# A nanobody against a bacterial CBS domain-containing protein

The target was a bacterial CBS domain-containing protein. All structures and binding effects described here were predicted by computation, not measured.

Target sequence: MKVQHILNTKGTRVVTIPAHQSVRAALVLFVEHNIGSLVVVDENDRPIGLLSERNLIRAAVANEDLFSQPVDALMTQEMIIGAPDADIKAIAHTMTEKRTRHVLVMEDGQLAGIISIGDVVKAQRDRYQGEVYTLETMLLSQEA

Starting nanobody: EVQLVESGGGLVQAGGSLRLSCVASGITIEDHNLAWYRQPPGNERDWVATIANGYISYADSVKGRFTVSRDNAKNTLYLQMNSLEPEDTATYYCWDNNADIWGQGTLVTVSS

Predicted complex (target, then binder):
């Protein structure tokens, strides 16, 4: 199973936010798009980092005025760069090894998408359920 | 054993300059996202500047006057502060976003 399969299921739309935008603007995007992470871009739309709900929760402990801060103050660069043809099992292994929760998917130097560890887990679970269903169907057809 | 230690604060007249240092021990900061924050007396901690790989940004209030940099060989983050104003009076903290660690702070007092 390839990363492209997750992008096909999830959609290829990537939600980005400019580096200078506020944390409040980021929270609006999280809610509007029902997502937990954003790709932070510079003035040339180049990906420079990642902002996640997890980053914001961590920052809120020490920052009383969190919402007015720019997203580039709180973004991370701790992410895996992956290609659409990368194998999901290899990606899952690398995410666990590097303790990262997101993959920035790049194709030909351009941002193709973002996937989370939850997306990876869901794809693996759906694959196993499909394999079980196929085996069950084969067994039932033998009874006929 | 992992810590960040700021130094270089002190009393300076308006228009003056200071350079703050933040020395990391127990970790390597080379590829980390690092930041300077400041806490004015009786106020909340405010973001000042961020340095990451391939990216640097500043709060509007310090842009053009302050410069953030790092020396990977010395495992040290710097803040060069020029054209200091009384409003820059604060305790300055360094923060390692990757390790989620704050320094103890260094006091900067700018007199008019």
């Amino acid at each position: 199973m390839k990363v492209q399969h997750i992008l096909n299921t999830k959609g290829t739309r990537v939600v980005t936010i400019p580096a200078h935008q506020s944390v409040r603007a980021a929270l609006v995007l999280f809610v509007e798009h029902n997502i937990g992470s954003l790709v932070v871009v510079d003035e040339n739309d180049r990906p420079i980092g990642l902002l996640s709900e997890r980053n914001l929760i961590r920052a809120a402990v020490a920052n009383e005025d969190l919402f007015s801060q720019p997203v580039d103050a709180l973004m991370t660069q701790e992410m895996i760069i992956g290609a659409p043809d990368a194998d999901i099992k290899a990606i899952a292994h690398t995410m666990t090894e590097k303790r990262t929760r997101h993959v920035l998917v790049m194709e030909d130097g351009q941002l193709a998408g973002i996937i989370s560890i939850g997306d990876v887990v869901k794809a693996q679970r759906d694959r196993y359920q499909g394999e079980v269903y196929t085996l069950e169907t084969m067994l039932l057809s033998q009874e006929a | 054993e992992v810590q960040l230690v700021e130094s270089g604060g002190g009393l300076v007249q308006a228009g003056g300059s200071l350079r703050l240092s933040c020395v990391a021990s127990g970790i390597t900061i080379e590829d980390h996202n690092l930041a300077w924050y400041r806490q004015p007396p009786g106020n909340e901690r405010d973001w000042v500047a961020t340095i990451a790989n391939g990216y640097i940004s500043y709060a509007d209030s310090v842009k053009g006057r302050f410069t953030v940099s790092r020396d990977n060989a010395k495992n040290t983050l710097y803040l060069q502060m020029n054209s200091l104003e009384p409003e820059d009076t604060a305790t300055y903290y360094c923060w390692d976003n990757n390790a989620d660690i704050w320094g103890q702070g260094t006091l900067v007092t700018v007199s008019s």

Residues are numbered sequentially along each chain, not by an antibody scheme.

The starting design engaged the target with all three CDR loops and part of its framework. From CDR1, Asn33 hydrogen-bonded to the backbone of target Met75, while CDR2 met target Asp72, Gln77 and a nearby nonpolar patch. CDR3 reached target Arg58, Leu74, Met75 and Glu78. In the framework, Tyr37, Trp47 and Trp102 rested on target Gln69, Pro70 and Ala73, and Ala62, respectively.

Each mutant was made from the best design so far, called the parent sequence, and compared with it.

## CDR1 and CDR2 along the target's Asp72 to Gln77 stretch

The first mutant changed binder asparagine 53 to histidine and isoleucine 56 to threonine. Asn53 had hydrogen-bonded through its backbone to target Gln77, and Ile56 had no lasting contact. The pair came out ahead in the prediction and became the parent sequence. His53 kept the backbone bond, and Thr56 stayed off the target. Binder Asn33 gained packing on target Thr76, while binder Tyr55 lost touch with target Ala19 and binder Asn98 lost its bond to target Glu78. These shifts did not explain the gain, and neither replacement could be credited alone.

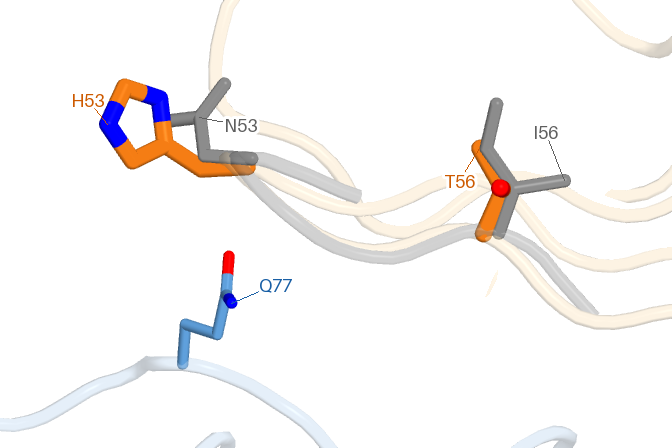
Asparagine 53 to histidine and isoleucine 56 to threonine near target Gln77, with old side chains gray, new ones orange and target residues blue. Here and below, any dashes link polar atoms that lie close in one sampled model; the discussion ignores those that don't recur across predictions.

Binder asparagine 33 to methionine was paired with threonine 50 to valine. Asn33 had bonded to the target's Met75 backbone and packed on Thr76; Thr50 had only grazed target Asp72 and Ala73. The combination was computed to be strongly unfavorable, with no reliable placement on the target. Both replacements removed polar groups, and either could have been responsible.

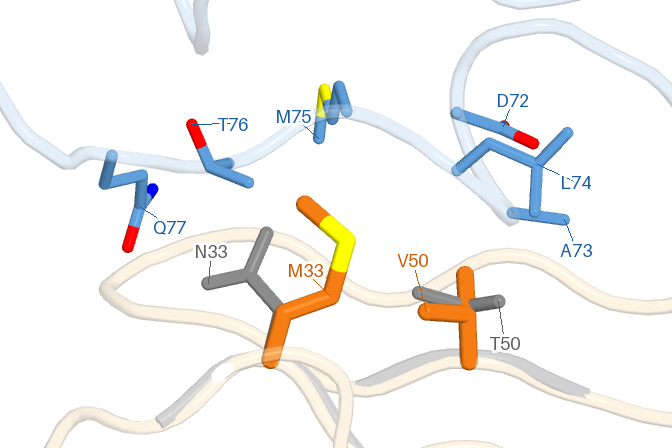
Asparagine 33 to methionine and threonine 50 to valine, overlaid on the parent's pose beside target Asp72 through Gln77.

Another mutant combined binder threonine 50 to histidine with tyrosine 55 to glycine. Thr50 had lain at the edge of target Asp72 and Ala73, while Tyr55 had packed against target Ile48, Asp72 and Met75 and hydrogen-bonded to Asp72. It came out far behind in the prediction, and its pose was uncertain. Losing the ring or crowding position 50 could each have contributed.

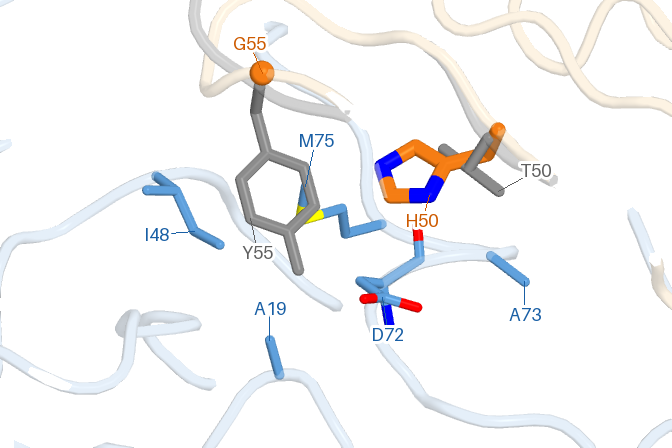
Threonine 50 to histidine and tyrosine 55 to glycine, overlaid on the parent's pose near target Ile48, Asp72 and Met75.

Binder alanine 52, which had just brushed target Gln77, was changed to leucine. The computed effect was highly unfavorable, leaving no dependable pose. There was probably too little room for a larger, branched side chain.

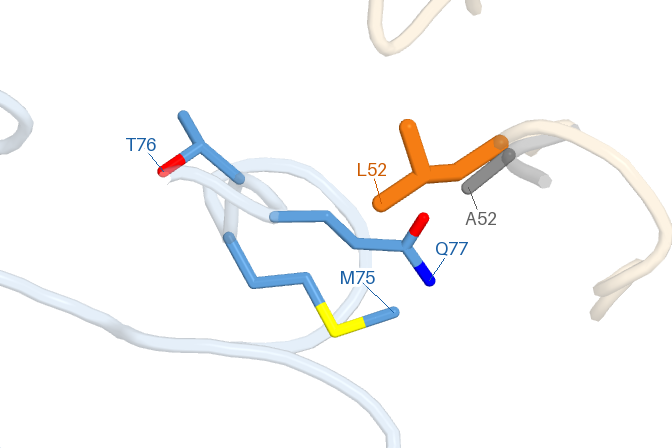
Alanine 52 to leucine beside target Met75, Thr76 and Gln77.

Binder asparagine 33 to tyrosine came together with tyrosine 55 to phenylalanine. The old side chains had hydrogen-bonded to the target's Met75 backbone and to Asp72, respectively, besides packing nearby. The prediction put this mutant far behind, with no convincing complex. Both bonds were at risk, so the cause could not be assigned from this pair.

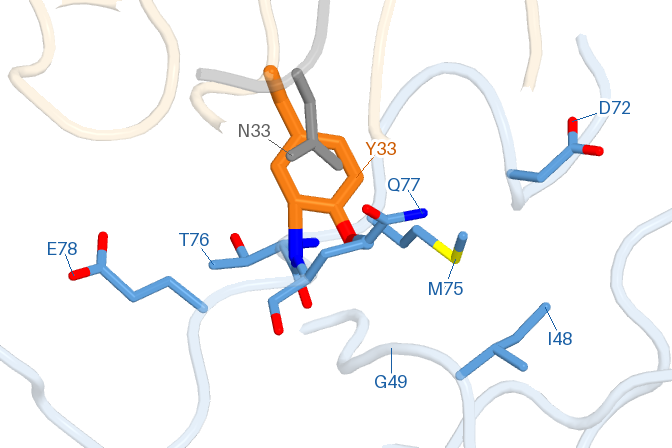
Asparagine 33 to tyrosine near target Asp72, Met75, Thr76 and Gln77.

## CDR3 at the target's Arg58 helix

Binder aspartate 100, by then only lightly touching target Arg58, was changed to glutamate. This was computed to be favorable and was carried forward. Glu100 packed on Arg58 and formed a salt bridge with it, probably because the extra methylene extended its reach.

Elsewhere, binder Thr50 now packed on and hydrogen-bonded to target Asp72, and binder Tyr55 regained target Ala19. Binder Asn33 and Trp95 lost their packing on target Thr76 and Leu74, respectively.

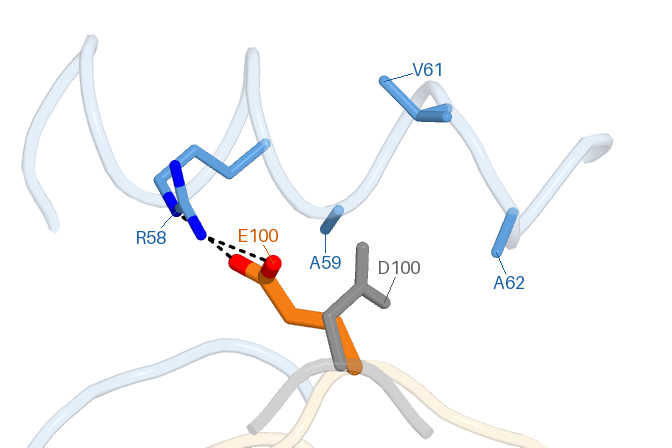
Aspartate 100 to glutamate beside target Arg58, Ala59, Val61 and Ala62.

## Around target Asp72, Met75 and Gln77

Binder tyrosine 55 to histidine altered the residue that had covered target Ala19, Ile48, Asp72 and Met75 and bonded to Asp72. The mutant fell far behind in the prediction and could not be placed with confidence. Histidine can donate a hydrogen bond, but its smaller ring probably could not match tyrosine's reach and coverage.

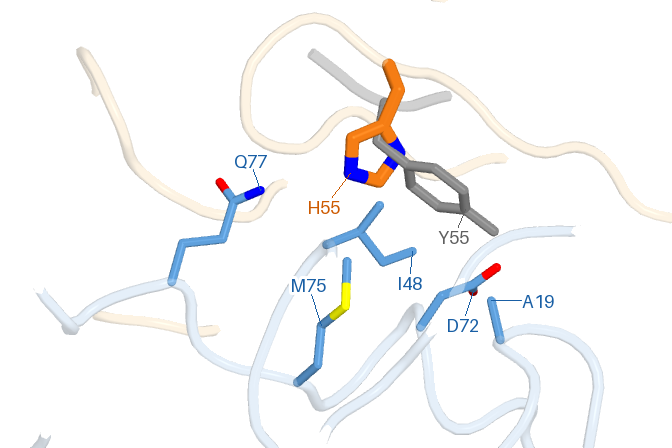
Tyrosine 55 to histidine, overlaid on the parent's pose near target Ala19, Ile48, Asp72 and Met75.

Binder asparagine 33, bonded to the target's Met75 backbone, was lengthened to glutamine. The replacement was computed to be very unfavorable, and no trustworthy pose emerged. Since the amide was retained, length seemed to matter: a backbone partner has little freedom to move toward a displaced amide.

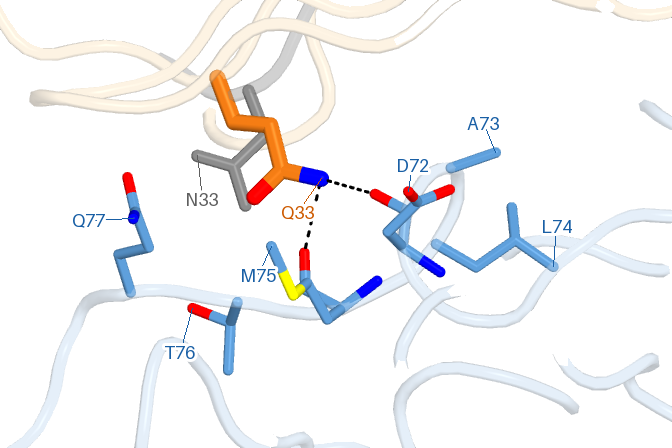
Asparagine 33 to glutamine beside target Asp72 through Gln77.

With binder tyrosine 55 to lysine, a flexible cation took the place of the ring beside target Asp72. It came out far behind in the prediction, without a settled binding mode. Any attraction to Asp72 apparently could not substitute for a rigid ring that both packed and hydrogen-bonded.

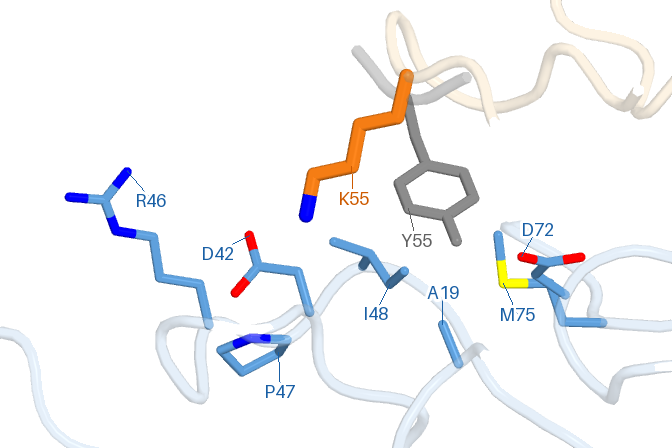
Tyrosine 55 to lysine, overlaid on the parent's pose near target Ala19, Asp42, Ile48, Asp72 and Met75.

Binder tyrosine 55 to phenylalanine was then tried alone, at the same contact with target Ala19, Ile48, Asp72 and Met75. This too was computed to be strongly unfavorable, with an unreliable pose. Only the hydroxyl had been removed, which pointed to the importance of the bond to Asp72. This replacement could therefore have sufficed to undo the earlier pair containing it.

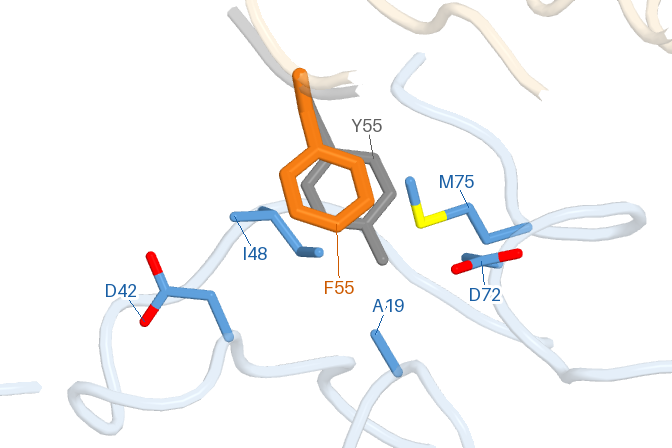
Tyrosine 55 to phenylalanine, overlaid on the parent's pose near target Ala19, Ile48, Asp72 and Met75.

Binder serine 57, another hydrogen-bond partner of target Asp72, was changed to alanine. The prediction left the mutant far behind and its position unresolved. Again a single hydroxyl had gone, suggesting that the carboxylate needed several donors to offset the water it gave up on binding.

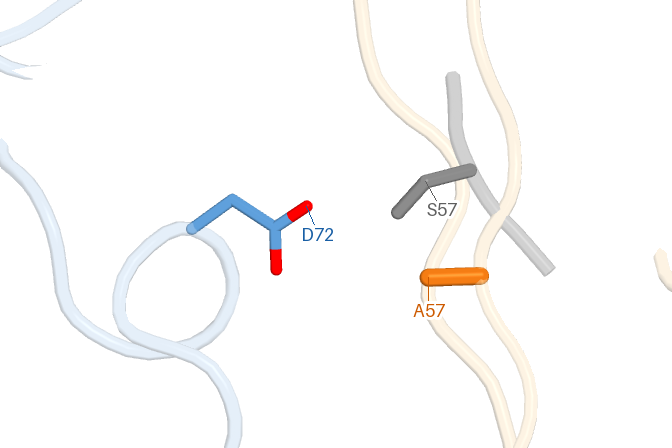
Serine 57 to alanine beside target Asp72.

Binder histidine 53 to tyrosine changed the residue whose backbone had bonded to target Gln77. It came out about level in the prediction, and His53 was retained. Tyr53 kept that bond, and binder Asn33 gained packing on Gln77. A contact made through the backbone plausibly depended little on which ring was attached.

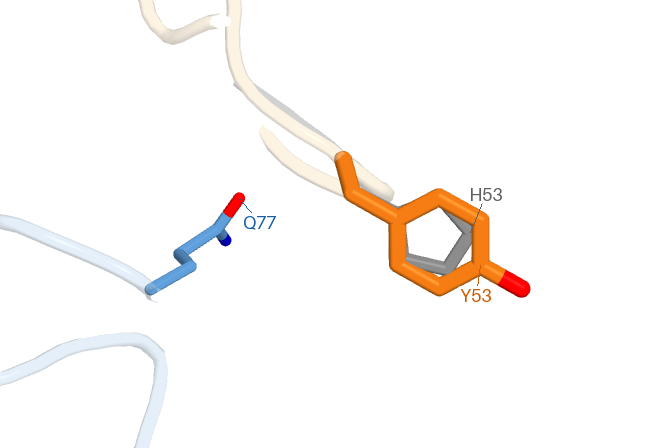
Histidine 53 to tyrosine beside target Gln77.

Binder tyrosine 55 to arginine offered target Asp72 a guanidinium in place of a hydroxyl. The computed result was sharply unfavorable, with no credible pose. As with lysine, a long charged chain probably fitted poorly over target Ala19, Ile48 and Met75.

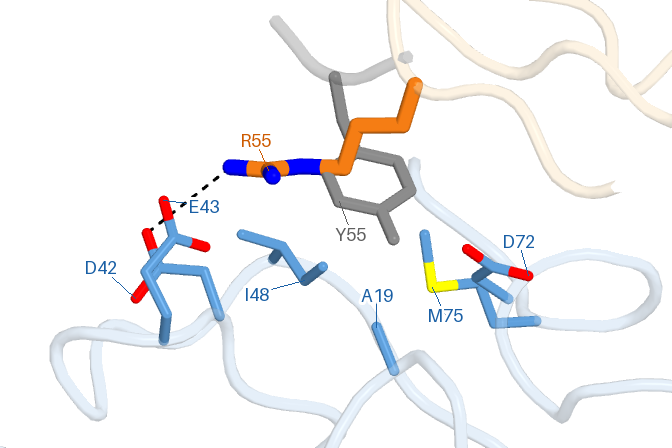
Tyrosine 55 to arginine near target Ala19, Asp42, Ile48, Asp72 and Met75.

## Returning to the Arg58 helix

Binder glutamate 100, which had packed on target Arg58 and formed a salt bridge with it, was changed to arginine. The mutant came out ahead in the prediction and became the parent sequence. Arg100 packed on both Arg58 and Ala59, despite bringing like charges together. Across aspartate, glutamate and arginine, each longer side chain was predicted to do better, suggesting that reach along this helix mattered more than charge.

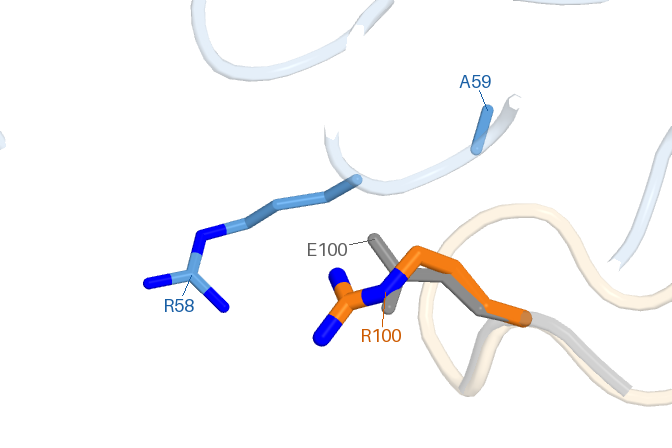
Glutamate 100 to arginine beside target Arg58 and Ala59.

## The CDR2 side chains facing Asp72

Binder threonine 50, which had packed on and hydrogen-bonded to target Asp72, was changed to isoleucine. This was computed to be heavily unfavorable, and the pose became uncertain. Isoleucine kept the branching but probably pressed a larger, nonpolar group against the carboxylate.

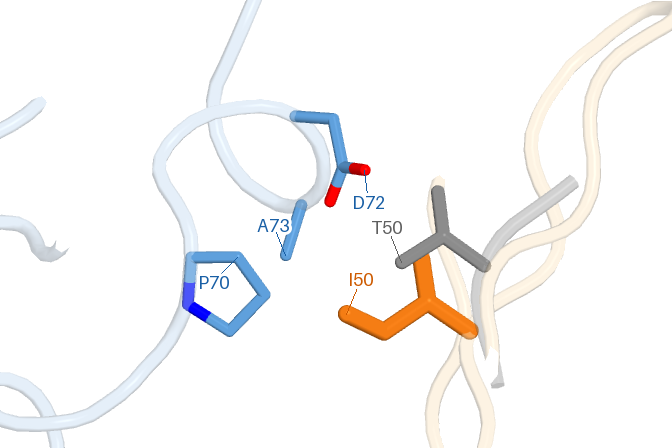
Threonine 50 to isoleucine near target Pro70, Asp72 and Ala73.

Binder tyrosine 55 to aspartate put a short acid where the ring had met target Asp72 and its nonpolar neighbors. It finished far behind in the prediction, lacking a dependable placement. Lost packing, a lost donor and repulsion from Asp72 were all plausible causes.

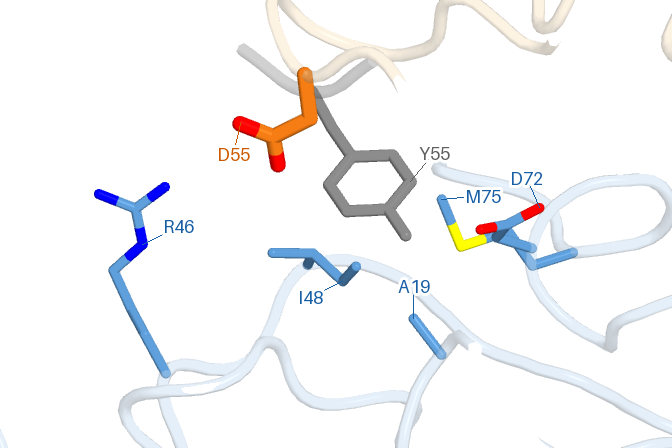
Tyrosine 55 to aspartate, overlaid on the parent's pose near target Ala19, Ile48, Asp72 and Met75.

Binder threonine 50 to tyrosine exchanged one hydroxyl-bearing residue for another at the contact with target Asp72. The replacement was computed to be very unfavorable, and the complex was poorly defined. The ring was probably too bulky and carried its hydroxyl too far out.

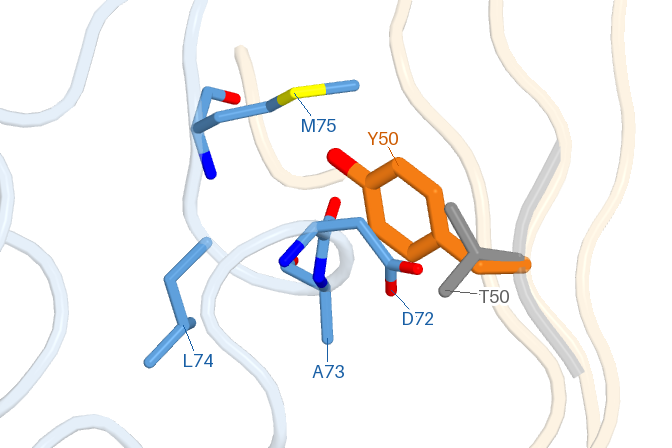
Threonine 50 to tyrosine, overlaid on the parent's pose beside target Asp72 through Met75.

## The whole interface

The best design carried asparagine 53 to histidine, isoleucine 56 to threonine and aspartate 100 to arginine, the last by way of glutamate. It came out far ahead of the start in the prediction, with a confidently modelled interface.

Final nanobody: EVQLVESGGGLVQAGGSLRLSCVASGITIEDHNLAWYRQPPGNERDWVATIAHGYTSYADSVKGRFTVSRDNAKNTLYLQMNSLEPEDTATYYCWDNNARIWGQGTLVTVSS

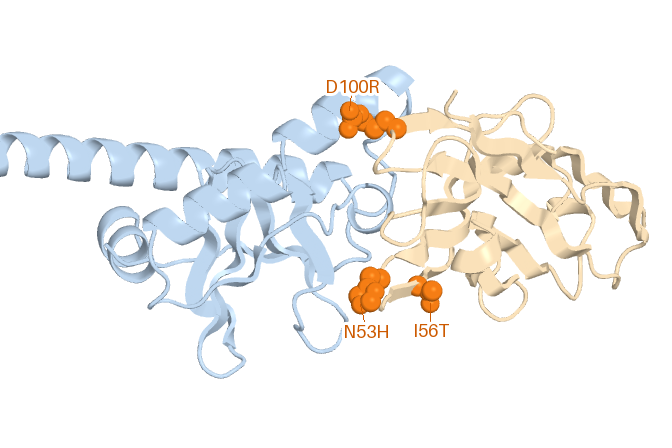
The final complex, with the target pale blue, the binder pale orange and side chains differing from the start as orange spheres.

The predictions favored three binder hydroxyls around target Asp72: a small one at Thr50, another at Ser57, and that of Tyr55, whose ring also covered target Ala19, Ile48 and Met75. They favored a short amide at binder position 33 for the target's Met75 backbone, and a small residue at 52. Position 53 accepted histidine or tyrosine, while 100 did best with a long side chain lying on target Arg58 and Ala59.

Binder Tyr37, Trp47, Trp95 and Trp102 supplied further aromatic packing, and Asn97 and Asn98 bonded to the target's Leu74 and Met75 backbone and to Glu78, though none of these was varied. The computed results argued against removing any hydroxyl facing Asp72, substituting a charge for Tyr55, or adding bulk at binder positions 33, 50 and 52.